# Side-chain swaps in a minibinder against a putative zinc protease

The target is a putative ATP-dependent zinc protease domain-containing protein from Xanthomonadales.

Target sequence: METTVVLGWREWVALPGLGIEAVRAKVDSGARTSALHVDAQWRFHEQGAPWVGFRVTPGTRCQAAVEAAAPIRDERVVTDSGGHRTLRTFLRTTLVLGGVEREIEINLAQRQGMLFPMLLGRTAMARAFTVDPSRSFLHGRARPHVALPPSMPGMPLP

Starting binder: DEVDFLLGVFEVLEALVTDPEQQFFARRMINLLERVKRAAEYELSPEERREIRRYVRRNARRFLRGYRAFGVDVDEARRRGRERARRR

Backbone model:
């Protein structure tokens, strides 16, 4: 990458493959992989493949929670900054931020009371972004053409 | 308007079902339809309008088949959804 986009320490991020037009995120350079804090999650199958459904509150006042789903790509143990180890579901989706579109990997964490539902880890930022810790929300909200998830599974048939 | 009709239908379905998973799928359609309504603020091209309409119809049809398969009264939801759409 010849140039990078400067981020504040917190930004609004779009995850159009999940139908999330804006979610409040902060930079977490201490983490390899980005994380999305969800209110609830549950597993289901679509055409025999495993999927995770989840609910995200995007972090804006008066914003309704978003119900999203994605194929499960992996499950791995993640150690948090406090040393606690948990098994987390991983998915891949498109990040849109600061005019950059890239595929990233995220893990799902179920925790209450988070001011920033999304944490941007090193793999999401590498070679695309740098951070100015004195600034915030430099890029505003992304305005994608209608966010249409590429796959939108319905209820599994009985 | 088709979007308002479908919004009404899935809002009724969410209220009719008590299973959280069935409510989750209804809310997914509601989320999509609300995004489609907001997009009208952006002045869509004819090609974009066709793509969105096809996507919405395809997914709504598939979701409704799912509810029917679980014994939910989809016909009642369509009747009440039509009524809700008139009140918008």
């Amino acid at each position: 990458m010849e140039t990078t986009v400067v981020l504040g320490w917190r930004e609004w991020v779009a995850l159009p493959g999940l139908g999330i037009e804006a979610v409040r995120a902060k930079v977490d350079s201490g983490a390899r992989t980005s994380a999305l804090h969800v209110d609830a999650q549950w597993r289901f199958h679509e055409q025999g493949a495993p999927w995770v459904g989840f609910r995200v509150t995007p972090g804006t006042r008066c914003q309704a929670a978003v119900e999203a789903a994605a194929p499960i790509r992996d499950e791995r143990v993640v150690t948090d900054s406090g040393g606690h180890r948990t098994l987390r579901t991983f998915l891949r989706t498109t990040l849109v931020l600061g005019g950059v579109e890239r595929e990233i990997e995220i893990n799902l964490a179920q925790r209450q009371g988070m001011l920033f539902p999304m944490l941007l880890g090193r793999t999401a930022m590498a070679r695309a972004f740098t951070v100015d810790p004195s600034r915030s929300f430099l890029h505003g909200r992304a305005r994608p053409h209608v966010a249409l998830p590429p796959s939108m599974p319905g209820m599994p048939l009985p | 308007d088709e979007v308002d009709f479908l919004l009404g239908v899935f809002e009724v379905l969410e209220a009719l079902v008590t299973d959280p998973e069935q409510q989750f799928f209804a809310r997914r359609m509601i989320n999509l339809l609300e995004r489609v309504k907001r997009a009208a603020e952006y002045e869509l091209s004819p090609e974009e309008r066709r793509e969105i309409r096809r996507y919405v119809r395809r997914n709504a049809r598939r979701f409704l088949r799912g509810y029917r398969a679980f014994g939910v009264d989809v016909d009642e939801a369509r009747r009440r959804g039509r009524e809700r759409a008139r009140r918008r």

Every structure and every change in binding described here is computed, and none is measured.

## Asparagine 59 to histidine, phenylalanine 63 to leucine, glycine 66 to alanine

Binder Asn59 rests on target Met152, binder Phe63 covers target Met152 through Gly154, and binder Gly66 grazes target Met155 and Leu157. On this prediction, the swaps would make binding weaker. The mutant cannot be placed reliably, so contacts offer no explanation. The starting binder remains the working design.

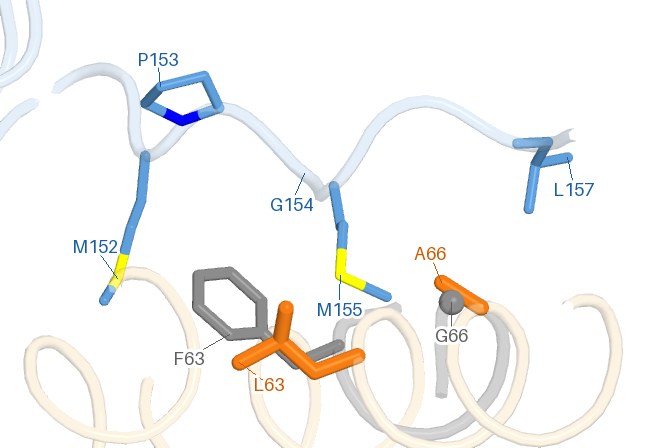
Phenylalanine 63 to leucine and glycine 66 to alanine near target Met152 and Met155, with old side chains gray, new ones orange and target residues blue. In every panel, a dashed line is a polar contact in that particular model; the text follows the consensus of the predictions, so the two can differ.

## Arginine 27 to histidine, isoleucine 52 to leucine, arginine 65 to lysine

Binder Arg27 forms a salt bridge with target Glu67, near the target's like-charged Arg55. Binder Ile52 meets target Val146, and binder Arg65 brushes target Leu157. The swaps loosen the binder's predicted grip and are dropped. No dependable pose emerges, but histidine, shorter and mostly neutral, probably cannot keep the salt bridge.

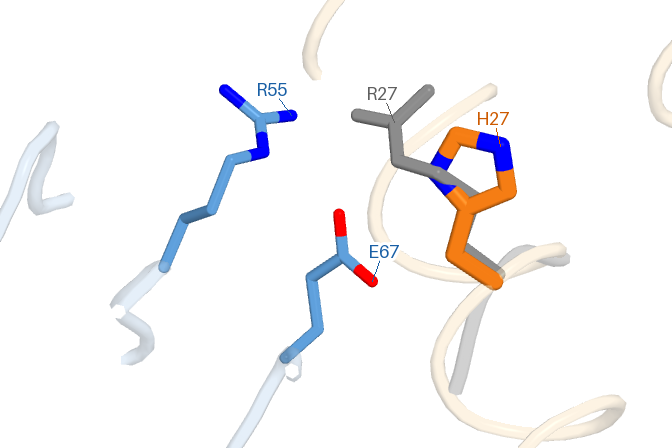
Arginine 27 to histidine beside target Arg55 and Glu67.

## Arginine 28 to leucine, asparagine 31 to glutamine, glycine 66 to alanine

Binder Arg28 touches target Glu67 and Met152 and hydrogen-bonds to the target backbone at Pro153. Binder Asn31 bonds to that backbone at Glu67, while binder Gly66 hardly reaches the target. With these swaps, predicted binding is up, and the mutant becomes the working design.

Binder Leu28 lies against target Glu67 and Ala68, binder Gln31 keeps the backbone bond and adds target Val66, and binder Ala66 meets target Met155. Added nonpolar packing may outweigh contacts lost around target Pro153, though no single swap can take the credit.

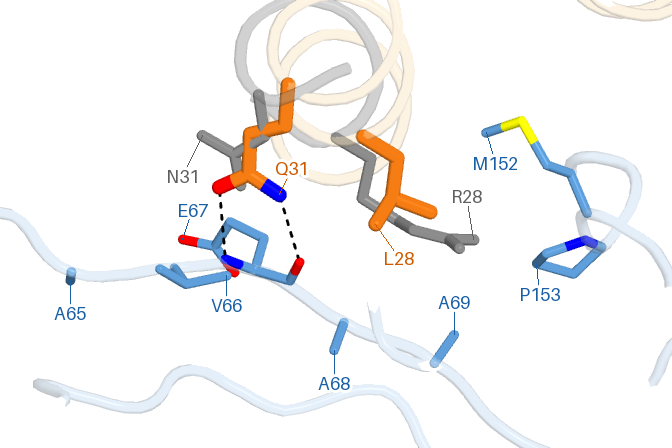
Arginine 28 to leucine and asparagine 31 to glutamine near target Val66, Glu67, Ala68 and Met152.

## Alanine 69 to methionine

Binder Ala69 touches target Pro158. The binder carrying methionine here roughly matches the working design in modelled binding. The longer side chain meets target Leu157 instead, apparently trading one nonpolar contact for another, and alanine stays.

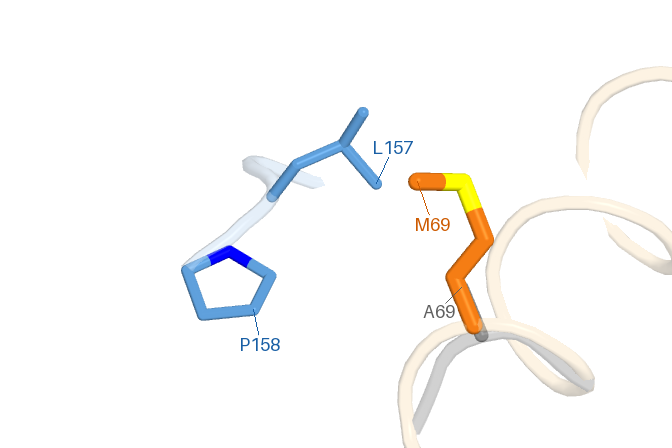
Alanine 69 to methionine beside target Leu157 and Pro158.

## Leucine 28 to isoleucine, leucine 32 to valine, phenylalanine 70 to valine

Binder Leu28 contacts target Glu67 and Ala68, binder Leu32 meets target Met152, and binder Phe70 spans target Met155 through Pro158. After the swaps, computed affinity is lower, so none is kept.

Binder Ile28 adds target Met152 and binder Val32 retains it, but binder Val70 misses target Pro156 and Leu157. Losing the broad ring may be the cost, although beta-branched residues also tend to suit helices poorly.

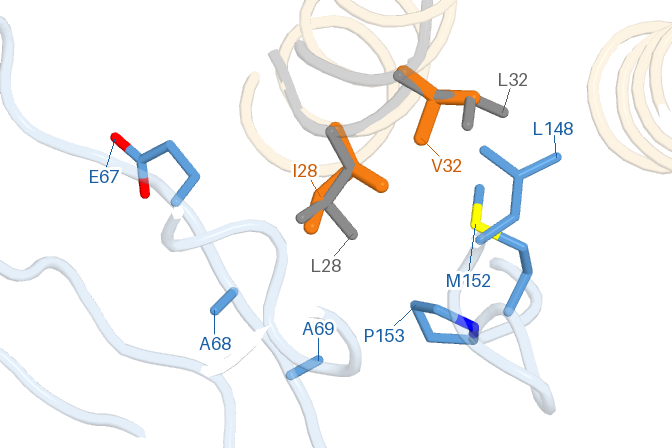
Leucine 28 to isoleucine and leucine 32 to valine near target Glu67, Ala68 and Met152.

## Alanine 39 to arginine, arginine 49 to tyrosine, tyrosine 55 to isoleucine

Binder Ala39 touches target Val146, and binder Arg49 has no lasting target partner. Binder Tyr55 lies against target Leu148, Pro149 and Met152, hydrogen-bonding to that proline's backbone. Taken together, the swaps appear to disfavor binding in the prediction, and are set aside.

Binder Arg39 adds a backbone bond to target Val146, binder Tyr49 remains unengaged, and binder Ile55 only grazes target Pro149. Uncovering this target loop is a likely penalty.

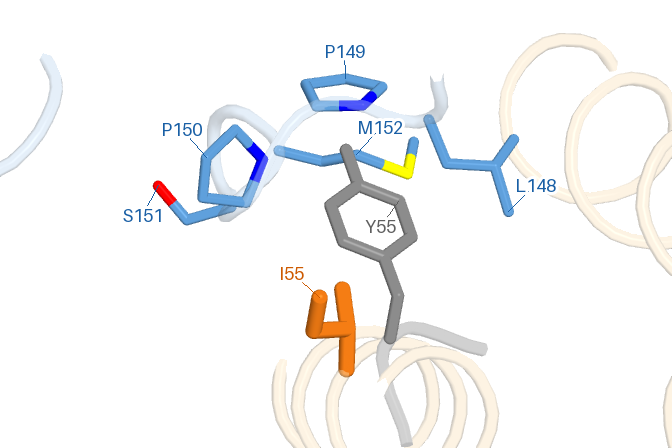
Tyrosine 55 to isoleucine beside target Leu148 through Met152.

## Tyrosine 55 to phenylalanine

Binder Tyr55 offers that loop both a ring and a hydroxyl. On this prediction, removing the hydroxyl would leave binding about the same, so tyrosine stays. Binder Phe55 loses the hydrogen bond but keeps the packing and adds target Ser151, suggesting that the ring matters more.

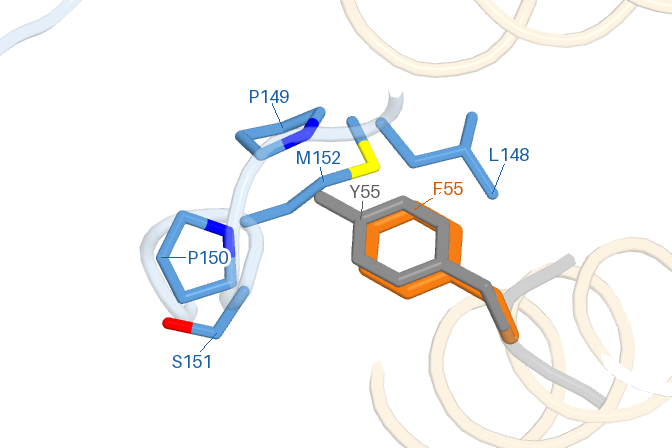
Tyrosine 55 to phenylalanine beside target Leu148 through Met152.

## Glutamate 21 to aspartate, glutamine 31 to isoleucine

Binder Glu21 touches target Pro156, while binder Gln31 lies along target Val66 and Glu67. So altered, the binder has a far looser predicted grip, and the working design stands. The mutant's placement is uncertain, but isoleucine's side chain cannot replace glutamine's hydrogen bond to the target backbone, which may contribute.

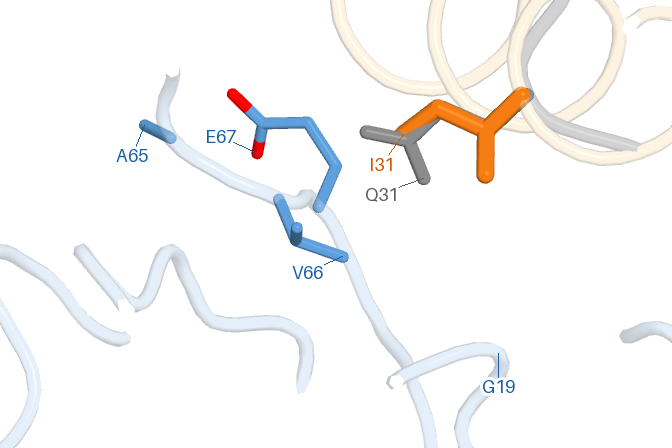
Glutamine 31 to isoleucine, overlaid on the earlier pose near target Val66 and Glu67.

## Glutamate 21 to methionine, arginine 35 to isoleucine

Binder Glu21 rests on target Pro156, and binder Arg35 touches target Gly19 and the target's own Glu21. With both swaps, computed binding is up, and this mutant becomes the working design.

Binder Met21 settles against target Trp42 and Phe44, while binder Ile35 contacts target Gly19, Pro144, Ala147 and Leu148. Both put uncharged side chains on largely nonpolar surfaces, a plausible benefit, though their separate shares are unknown.

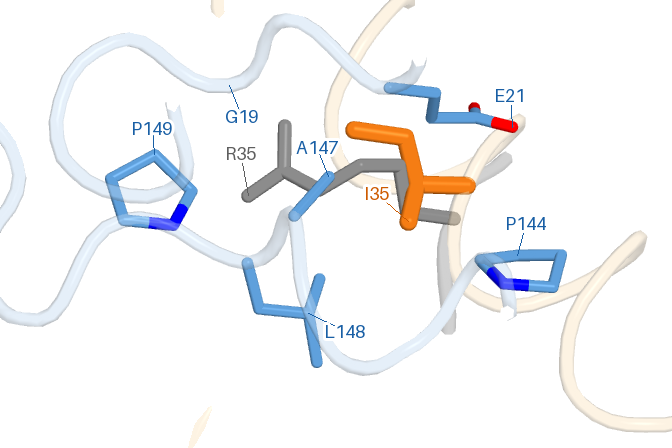
Arginine 35 to isoleucine among target Gly19, Glu21, Pro144, Ala147 and Leu148.

## Asparagine 59 to histidine

Binder Asn59 sits against target Met152. The binder carrying histidine here outperforms the working design in predicted binding and replaces it.

Binder His59 touches the same methionine, and binder Leu32 gains target Pro150 amid other shifts. The ring may give methionine a broader face to rest on. This swap also appeared in the first mutant, whose setback therefore probably reflects its companion swaps or the different background.

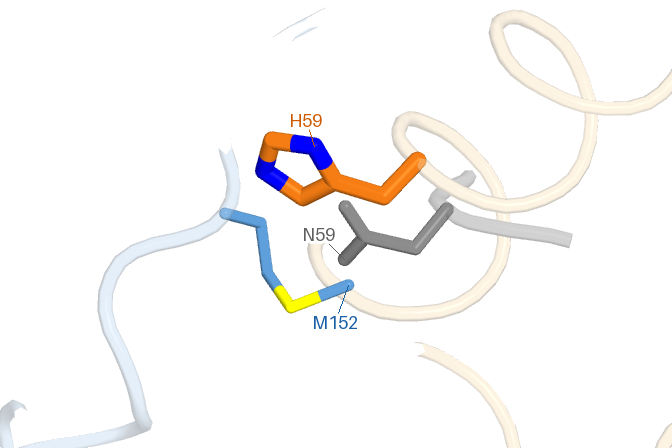
Asparagine 59 to histidine beside target Met152.

## Glutamine 31 to asparagine, histidine 59 to asparagine

Binder Gln31 contacts target Val66 and Glu67, and binder His59 meets target Met152. After both revert, expected affinity is lower, so neither reversal is kept.

Binder Asn31 leaves that strand to bond with the backbone of target Gly19, while binder Asn59 still touches target Met152. Glutamine's reach may help, but losing histidine could explain the decline by itself.

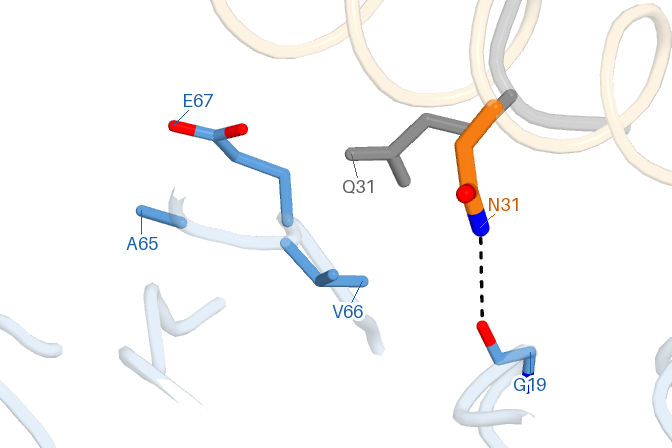
Glutamine 31 to asparagine near target Gly19, Val66 and Glu67.

## Isoleucine 35 to arginine, histidine 59 to asparagine

Binder Ile35 now touches target Gly19 and Pro150, with binder His59 on target Met152. Taken as a pair, the swaps appear to disfavor modelled binding, and are dropped. Binder Arg35 keeps only target Gly19, and binder Leu32 and Tyr55 also lose their links to target Pro150. A less well held loop may be responsible, but either swap could cause that.

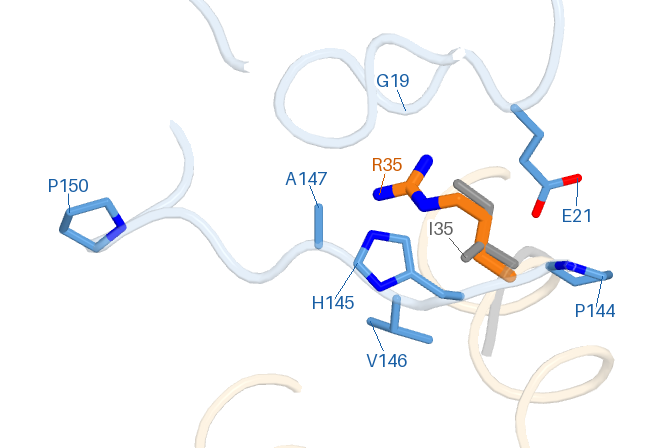
Isoleucine 35 to arginine near target Gly19, Glu21 and Pro150.

## Phenylalanine 24 to isoleucine, arginine 62 to phenylalanine

Binder Phe24 nestles among target Trp42, Phe44, Gly53, Glu67 and Ala68, and binder Arg62 forms a salt bridge with target Glu46. On this prediction, the swaps would make binding far weaker, so the working design stands. Without a trustworthy pose, lost aromatic packing and lost charge pairing are both only possible causes.

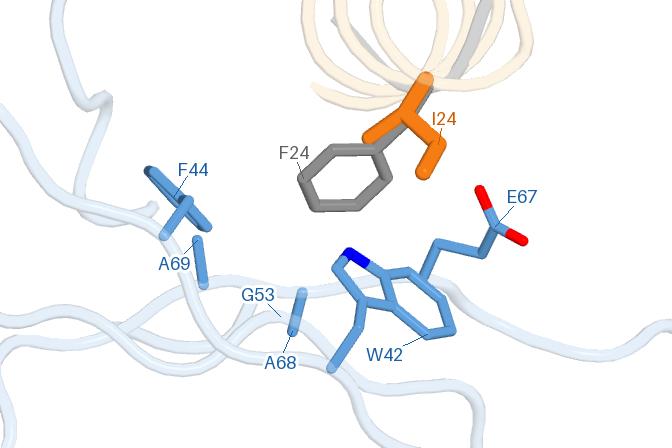
Phenylalanine 24 to isoleucine, overlaid on the earlier pose near target Trp42, Phe44 and Gly53.

## Phenylalanine 25 to leucine, glutamine 31 to phenylalanine, leucine 32 to lysine

Binder Phe25 contacts target Phe44, Pro153, Met155 and Pro156. Binder Gln31 bonds to the backbone of target Glu67, and binder Leu32 touches target Pro150 and Met152. The swaps greatly loosen the computed grip and are discarded. No convincing complex emerges, though a missing ring, a missing hydrogen bond and a charge in nonpolar surroundings could each hurt.

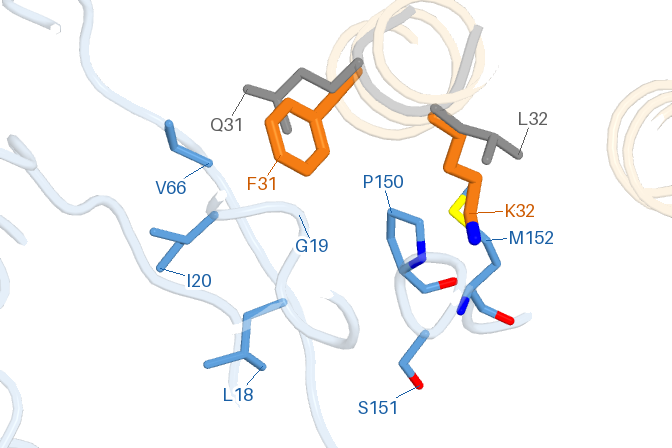
Glutamine 31 to phenylalanine and leucine 32 to lysine, overlaid on the earlier pose near target Val66, Pro150 and Met152.

## Leucine 28 to tyrosine

Binder Leu28 now sits between target Ala68, Met152 and Pro153. With tyrosine there, predicted binding is sharply down, and leucine stays.

Binder Tyr28 keeps those partners and adds target Glu67, but binder Met21, Phe24 and Leu32 lose target Trp42, Phe44 and Pro150, respectively. The bulky ring probably pushes its neighbors out of place.

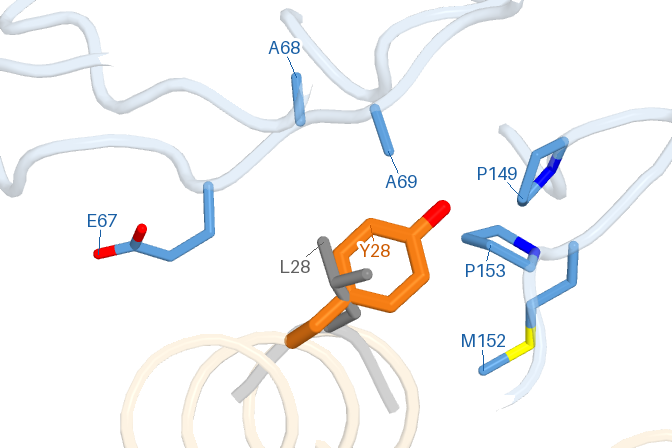
Leucine 28 to tyrosine among target Glu67, Ala68, Met152 and Pro153.

## What this target wants from a binder

The best design overall: DEVDFLLGVFEVLEALVTDPMQQFFARLMIQLLEIVKRAAEYELSPEERREIRRYVRRHARRFLRAYRAFGVDVDEARRRGRERARRR

It carries Met21, Leu28, Gln31, Ile35, His59 and Ala66. Its interface is confidently modelled, and its predicted binding is far better than the starting binder's.

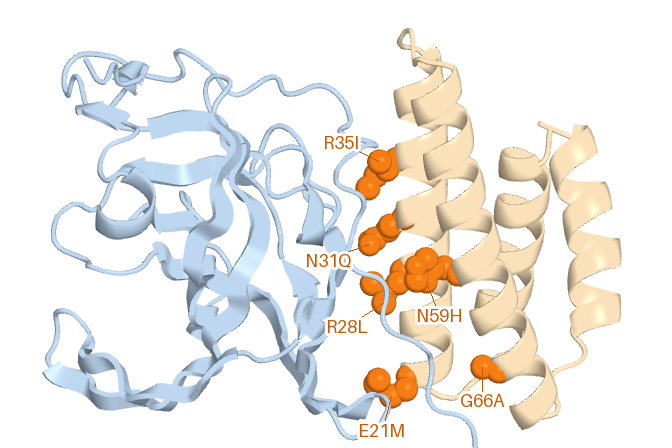
The final complex, with the target pale blue, the binder pale orange and side chains that differ from the start as orange spheres.

The predictions favor a largely nonpolar binder face covering the target's strands and proline-rich loop. Binder Met21 and Phe24 meet target Trp42 and Phe44, while aromatic rings at binder positions 25, 55 and 70 line the loop, supported by aliphatic side chains at 28, 32 and 35. Binder His59, against target Met152, is the only gain traced to a single swap. The favored design also has binder Gln31 bonding to the target backbone, and binder Arg27, Arg38 and Arg62 pairing with target Glu67, Glu21 and Glu46.

The predictions tolerate phenylalanine at binder position 55 and methionine at 69, but argue strongly against tyrosine at 28. Less directly, because those swaps came in groups, they discourage removing the rings at 24, 25, 55, 63 and 70, making 31 nonpolar, or placing a charge at 32.